An arginine on one helix of a DUF309 domain-containing protein stands out in a site otherwise made up largely of glutamates, aromatic rings and small side chains. This protein is the target of a 75-residue minibinder. All structures and outcomes described here are computed predictions, unverified by measurement.

Target sequence: MAENTRWRHALDLFNSGYAWEAHEAWESFWNALGRTTPEAQFVQGLIHLAAAGVKIREGKPQGVSRHTKRARELLGDLTAANPGGALGLAPESVSAVLAELEKSTPECWHTSRTPVVRVLDAPLRLAE

Starting binder: QSPYYFTEEYPVPGIKFLIDILKDAYNAGRISKKRYRSLVKKEAKRRAKYAAKYGLPKAARKVIKYAEKELKKVA

At the start, the binder's first helix surrounds that arginine, target Arg6, with Phe17, Asp20, Ile21 and Asp24. Its second helix rests Leu39 on target Asn31 and Tyr50 on target Trp20, while binder Arg46 and Arg47 form salt bridges with target Glu27 and Glu24, respectively. Each candidate is made from, and compared with, the best design so far, and every edit is to the binder.

Candidate 1 combines Asp20Glu and Ile21Met. Both original residues lie against target Arg6, and Ile21 also meets target Ala25, Ser28 and Phe29. The predicted outcome for engagement of the target is a large loss. The variant cannot be placed reliably on the target. Flexible methionine may fill the space less well than branched isoleucine, but either edit could be responsible.

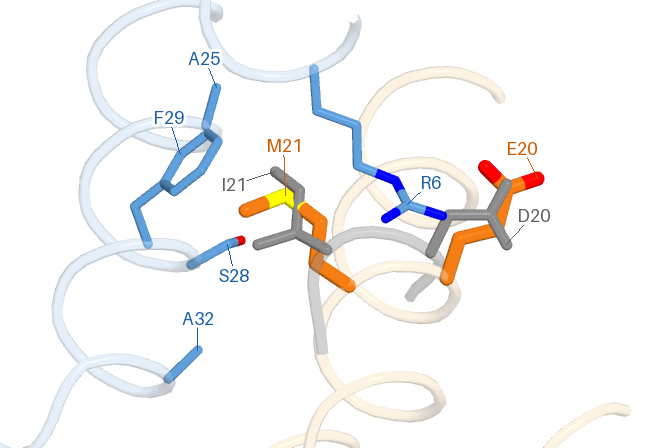
Ile21Met and Asp20Glu, with old side chains in gray, new ones in orange, and target Arg6, Ala25, Ser28, Phe29 and Ala32 in blue. In every panel, a dashed line is a polar contact in that particular model; the text goes by what most predictions agree on, which may be fewer bonds.

Candidate 2 carries Pro13Ile and Glu43Asp. Pro13 sits against target Leu13 and Glu21, and Glu43, on the second helix, hydrogen-bonds to target Ser28. With these edits, predicted binding weakens sharply. No dependable bound arrangement emerges. Aspartate may be too short to reach the serine, or isoleucine may crowd the proline's niche.

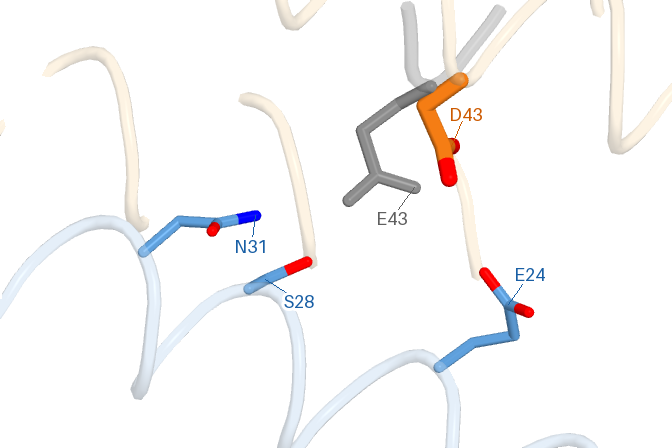
Glu43Asp beside target Glu24, Ser28 and Asn31.

Candidate 3 pairs Ile21Tyr, at the contact with target Arg6 and Phe29, with Tyr54Gln, where the second helix grazes target Arg113. Think of the pair as a major downgrade to predicted binding. The binder's placement becomes uncertain. A tyrosine ring is plausibly too bulky for the isoleucine's space, although the edit at position 54 may contribute.

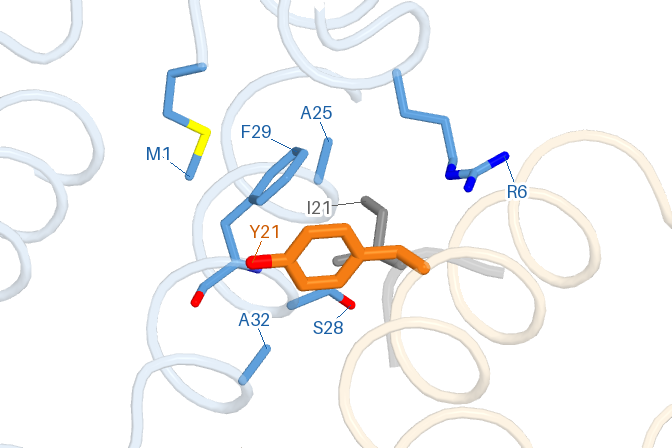
Ile21Tyr, with the variant laid onto the earlier design's pose, near target Arg6, Ala25, Ser28 and Phe29.

Candidate 4 introduces Ser2Gln, at a loop residue with no lasting target contact, and Ile21Gln, again facing target Arg6 and Phe29. The variant shows greatly reduced predicted binding. Its interface cannot be modelled with confidence. Methionine, tyrosine and glutamine at position 21 all accompany large losses, suggesting a need for a compact, branched hydrophobe, though none is tested alone.

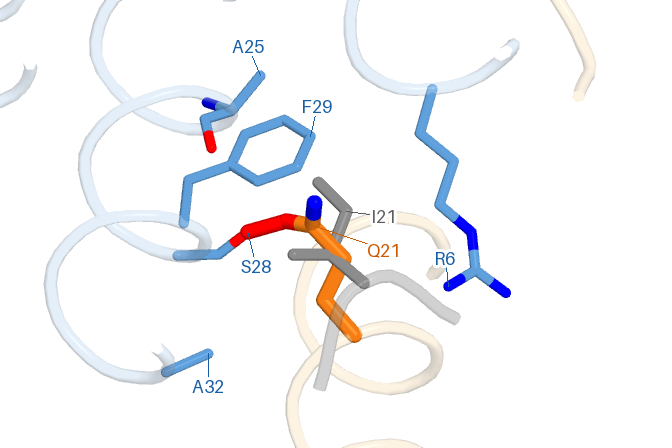
Ile21Gln among target Arg6, Ala25, Ser28, Phe29 and Ala32.

Candidate 5 makes Val12Pro and Leu18Tyr in the first helix, where Val12 brushes target Glu21 and Leu18 leans on target Glu24. These edits within the binding region have a roughly neutral influence on predicted binding. The proline keeps the faint contact, the tyrosine covers target Glu24 and Ala25, and binder Phe6 now meets target Tyr18. The added contact brings no evident benefit, and the starting design is retained.

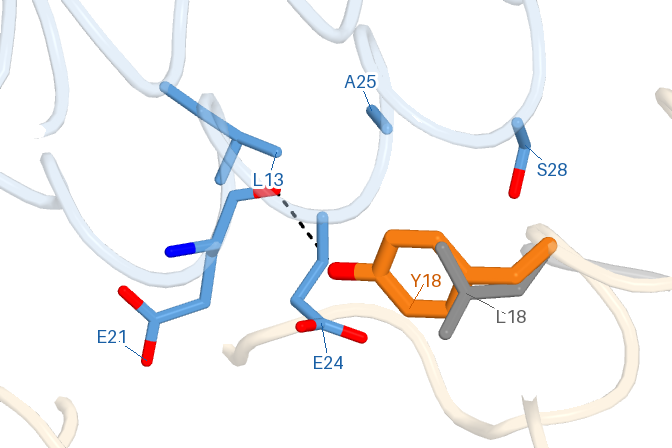
Leu18Tyr with target Leu13, Glu21, Glu24, Ala25 and Ser28.

Candidate 6 joins Ser2Thr, at the unengaged loop position, to Leu39Glu, where leucine rests on target Asn31. The computed outcome for engagement is a large loss. There is no trustworthy complex to inspect. One possible cause is the cost of stripping water from a carboxylate where a nonpolar side chain used to fit.

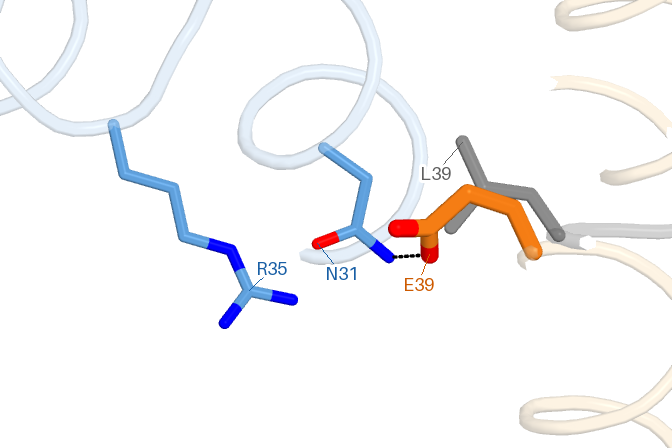
Leu39Glu near target Asn31 and Arg35.

Candidate 7 has the single edit Pro11Ala, early in the first helix, where the proline makes no persistent contact with the target. With Pro11Ala, predicted binding improves greatly. Alanine makes no such contact either, but binder Tyr4 gains a backbone hydrogen bond with target Glu21. The effect is probably indirect: removing proline's ring may let the helix and the preceding loop settle more favorably. The edit is carried forward.

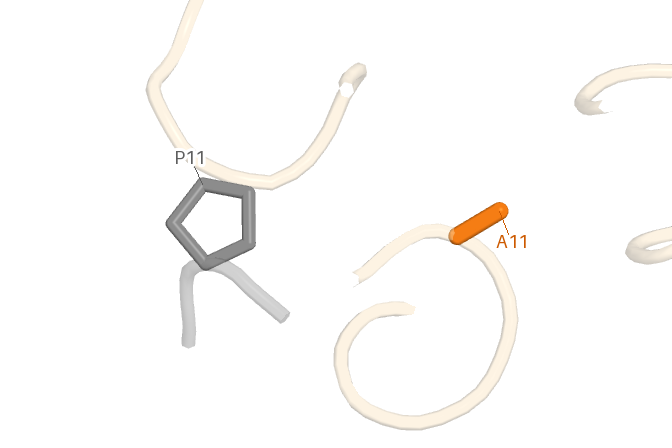
Pro11Ala, with the old binder laid onto the new pose and no target residue near enough to draw.

Candidate 8 tests Ala25Lys and Glu43Leu. Binder Ala25 touches target Ala32, and Glu43 hydrogen-bonds to target Ser28. Think of these edits as a steep downgrade to expected binding. Lysine still touches Ala32, but leucine only skims Ser28, and its side chain cannot hydrogen-bond. The missing bond or the lysine's bulk and charge could account for the loss.

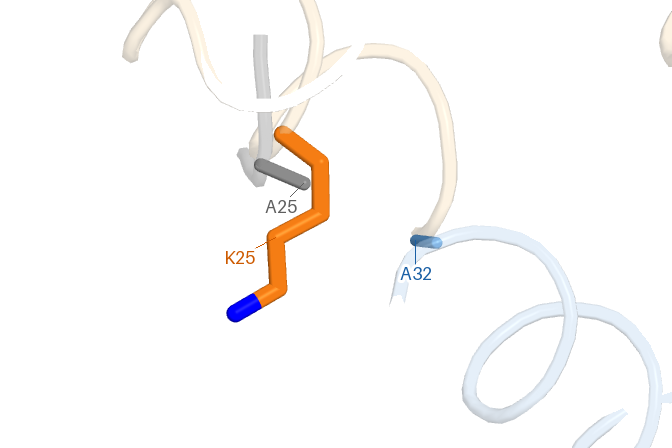
Ala25Lys opposite target Ala32.

Candidate 9 makes Pro3Lys in the N-terminal loop, where the proline lies against target Trp20. The variant shows essentially unchanged binding in the prediction. Lysine leaves the tryptophan and makes only glancing contact with target Glu21, which suggests that the proline's contact contributes little. The edit is not kept.

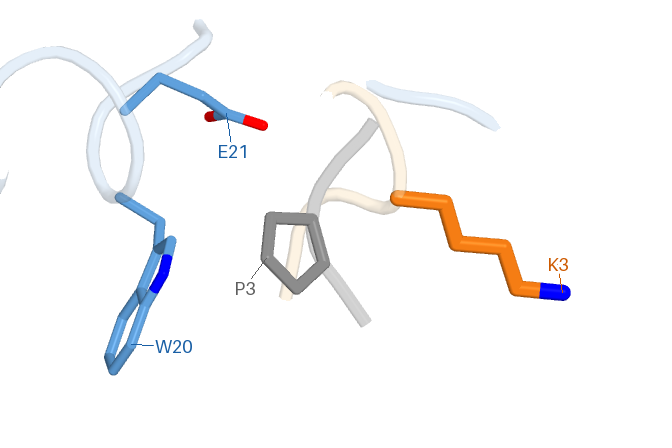
Pro3Lys beside target Trp20 and Glu21.

Candidate 10 combines Gly14Tyr and Tyr50Arg. Gly14, in the first helix, has no stable target contact, while Tyr50 rests on target Trp20. Together these edits favor modelled binding. Tyr14 lies against target Glu21, hydrogen-bonds to its backbone, and also hydrogen-bonds to target Glu24. Arg50 keeps the tryptophan contact and binder Arg47 gains a salt bridge to target Glu21, although binder Pro3 leaves Trp20 and Tyr4 loses its backbone bond. Tyrosine plausibly fills a vacant space, and arginine may suit the acidic surroundings, but their contributions cannot be separated. Both edits join the best design so far.

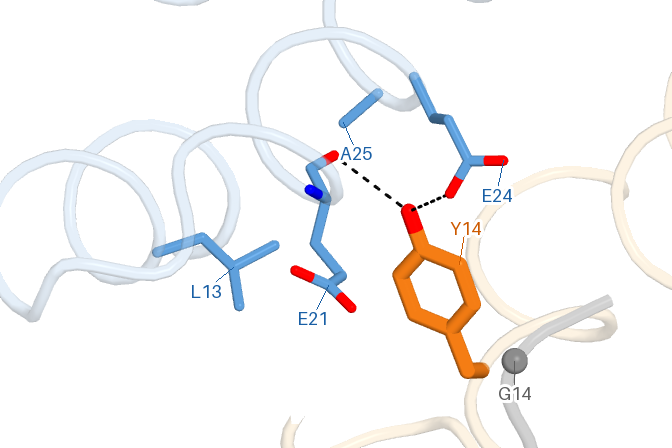
Gly14Tyr with target Leu13, Glu21, Glu24 and Ala25.

Candidate 11 carries Gln1Ile, at a terminus with no regular target contact, and Leu39Ser, at the contact with target Asn31. The expected outcome for engagement is a large loss. The binder no longer adopts a convincing bound position. Serine, like glutamate before it, replaces leucine's nonpolar surface with a polar group, a plausible shared cause, though each comes with a second edit.

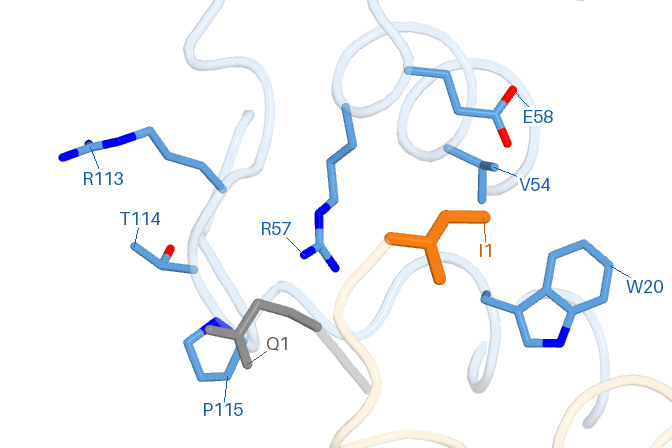
Gln1Ile, with the variant laid onto the earlier design's pose, near target Trp20, Arg57, Glu58 and Arg113.

Candidate 12 edits two neighbors, with Phe17Ile and Leu18Phe. Phe17 contacts target Arg6, His9 and Ala25, and Leu18 contacts target Glu24 and Ala25. With this exchange, computed binding weakens severely. The complex is too uncertain for new contacts to be assigned. Since position 18 tolerates tyrosine in candidate 5, the likelier cause is removal of the flat ring at position 17, which suits the planar arginine and histidine groups.

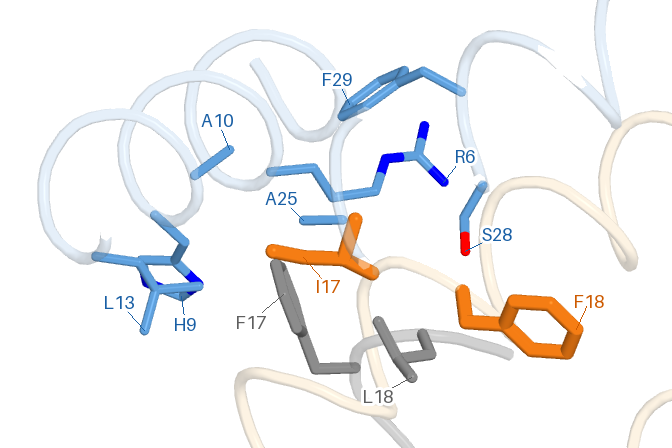
Phe17Ile and Leu18Phe among target Arg6, His9, Leu13, Ala25 and Phe29.

Candidate 13 pairs Tyr4Phe with Asp20Glu. Loop residue Tyr4 touches target Tyr18, and Asp20 lies against target Arg6 in a salt bridge. Think of the pair as a downgrade to predicted binding. Both new residues preserve those contacts, and binder Phe4 and Leu18 gain backbone hydrogen bonds to target Glu21 and Ser28, respectively. However, Leu18 leaves target Glu24, and binder Arg35 and Glu43 lose their hydrogen bonds to target Asn31 and Ser28. Either edit may shift how the helices sit.

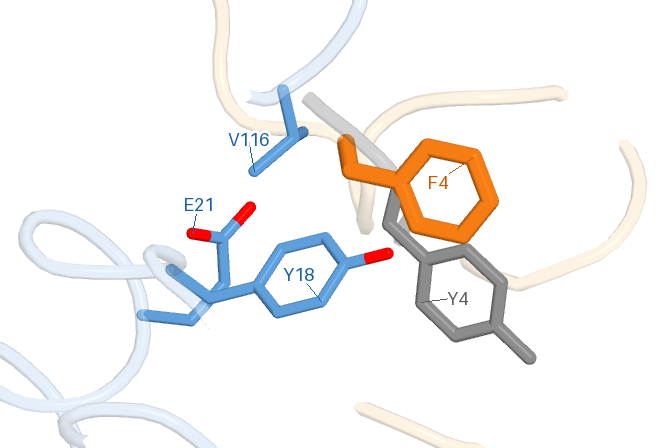
Tyr4Phe beside target Tyr18, Glu21 and Val116.

Candidate 14 introduces Asp24Glu and Val63Ala. Asp24 forms a salt bridge with target Arg6, whereas Val63, in the third helix, has no sustained target contact. The variant shows improved predicted binding. Binder Glu24 keeps the bridge, and Ala63 stays out of the interface. Binder Glu43 loses its bond to target Ser28 and approaches the similarly charged target Glu24, while binder Arg47 loses its bridge to target Glu21. These contacts do not explain the gain. Both edits are carried forward.

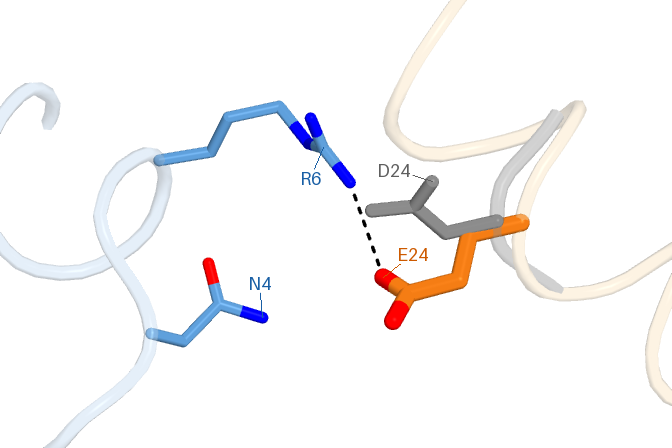
Asp24Glu near target Asn4 and Arg6.

Candidate 15 makes Pro3Asp, at a loop proline that now lies against target Arg113. The edit has an approximately neutral influence on expected binding. Aspartate only grazes target Glu21 and Val116. As with lysine here, the result suggests a permissive position at the edge of the interface, and proline is retained.

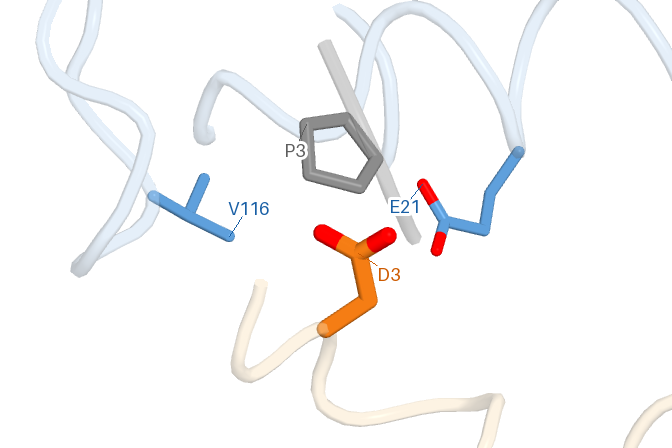
Pro3Asp, with the old binder laid onto the new pose, near target Glu21 and Val116.

Candidate 16 makes Phe6Leu, at a loop residue in marginal contact with target Glu21. The predicted outcome for engagement is little or no change. Leucine has no consistent target contact, while binder Tyr14 adds packing against target Glu24. The ring at position 6 appears dispensable, but the edit is not adopted.

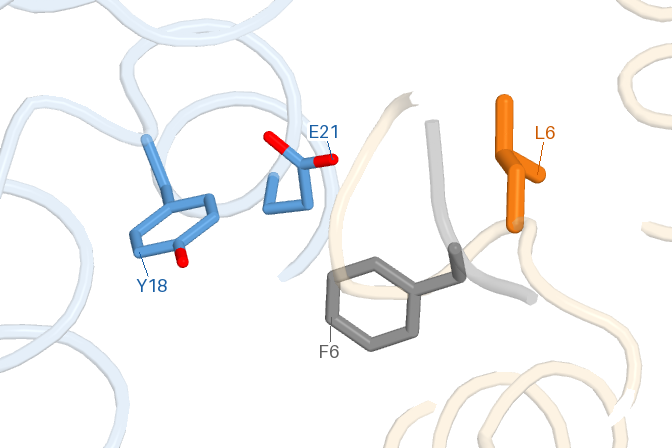
Phe6Leu near target Tyr18 and Glu21.

The best design overall is candidate 14, which carries Pro11Ala, Gly14Tyr, Asp24Glu, Tyr50Arg and Val63Ala. It is predicted to bind far better than the starting design, and its interface is modelled with confidence.

Final binder: QSPYYFTEEYAVPYIKFLIDILKEAYNAGRISKKRYRSLVKKEAKRRAKRAAKYGLPKAARKAIKYAEKELKKVA

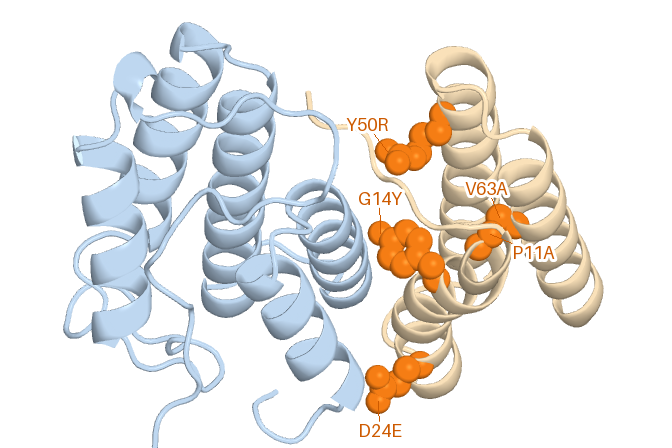
The final complex, with the target in pale blue, the binder in pale orange, and side chains that differ from the start as orange spheres.

The predictions favor a first helix that offers target Arg6 both nonpolar surface and negative charge: an aromatic ring at binder position 17, isoleucine at 21, and acids at 20 and 24. Binder Leu18, Leu22 and Ala25 extend the packing along the target helix from Glu24 to Ala32. The target's acidic patch is met by binder Tyr14, which hydrogen-bonds to target Glu21 and Glu24, and by binder Arg46 and Arg47, which between them form salt bridges to target Glu24 and Glu27. Binder Arg50 covers target Trp20, and binder Leu39 and Arg35 engage target Asn31. Alanine in place of proline at binder position 11 is the only gain traced to a single edit, showing that a residue outside the interface can matter greatly, whereas loop positions 3 and 6 tolerate the edits tried.

The cautions all rest on paired edits and are correspondingly tentative. The predictions disfavor replacing binder Ile21, removing the ring at 17, making 39 polar, lengthening Asp20, or putting isoleucine at 13 or lysine at 25. They also favor keeping glutamate at 43 over aspartate or leucine, even though the final design does without its hydrogen bond.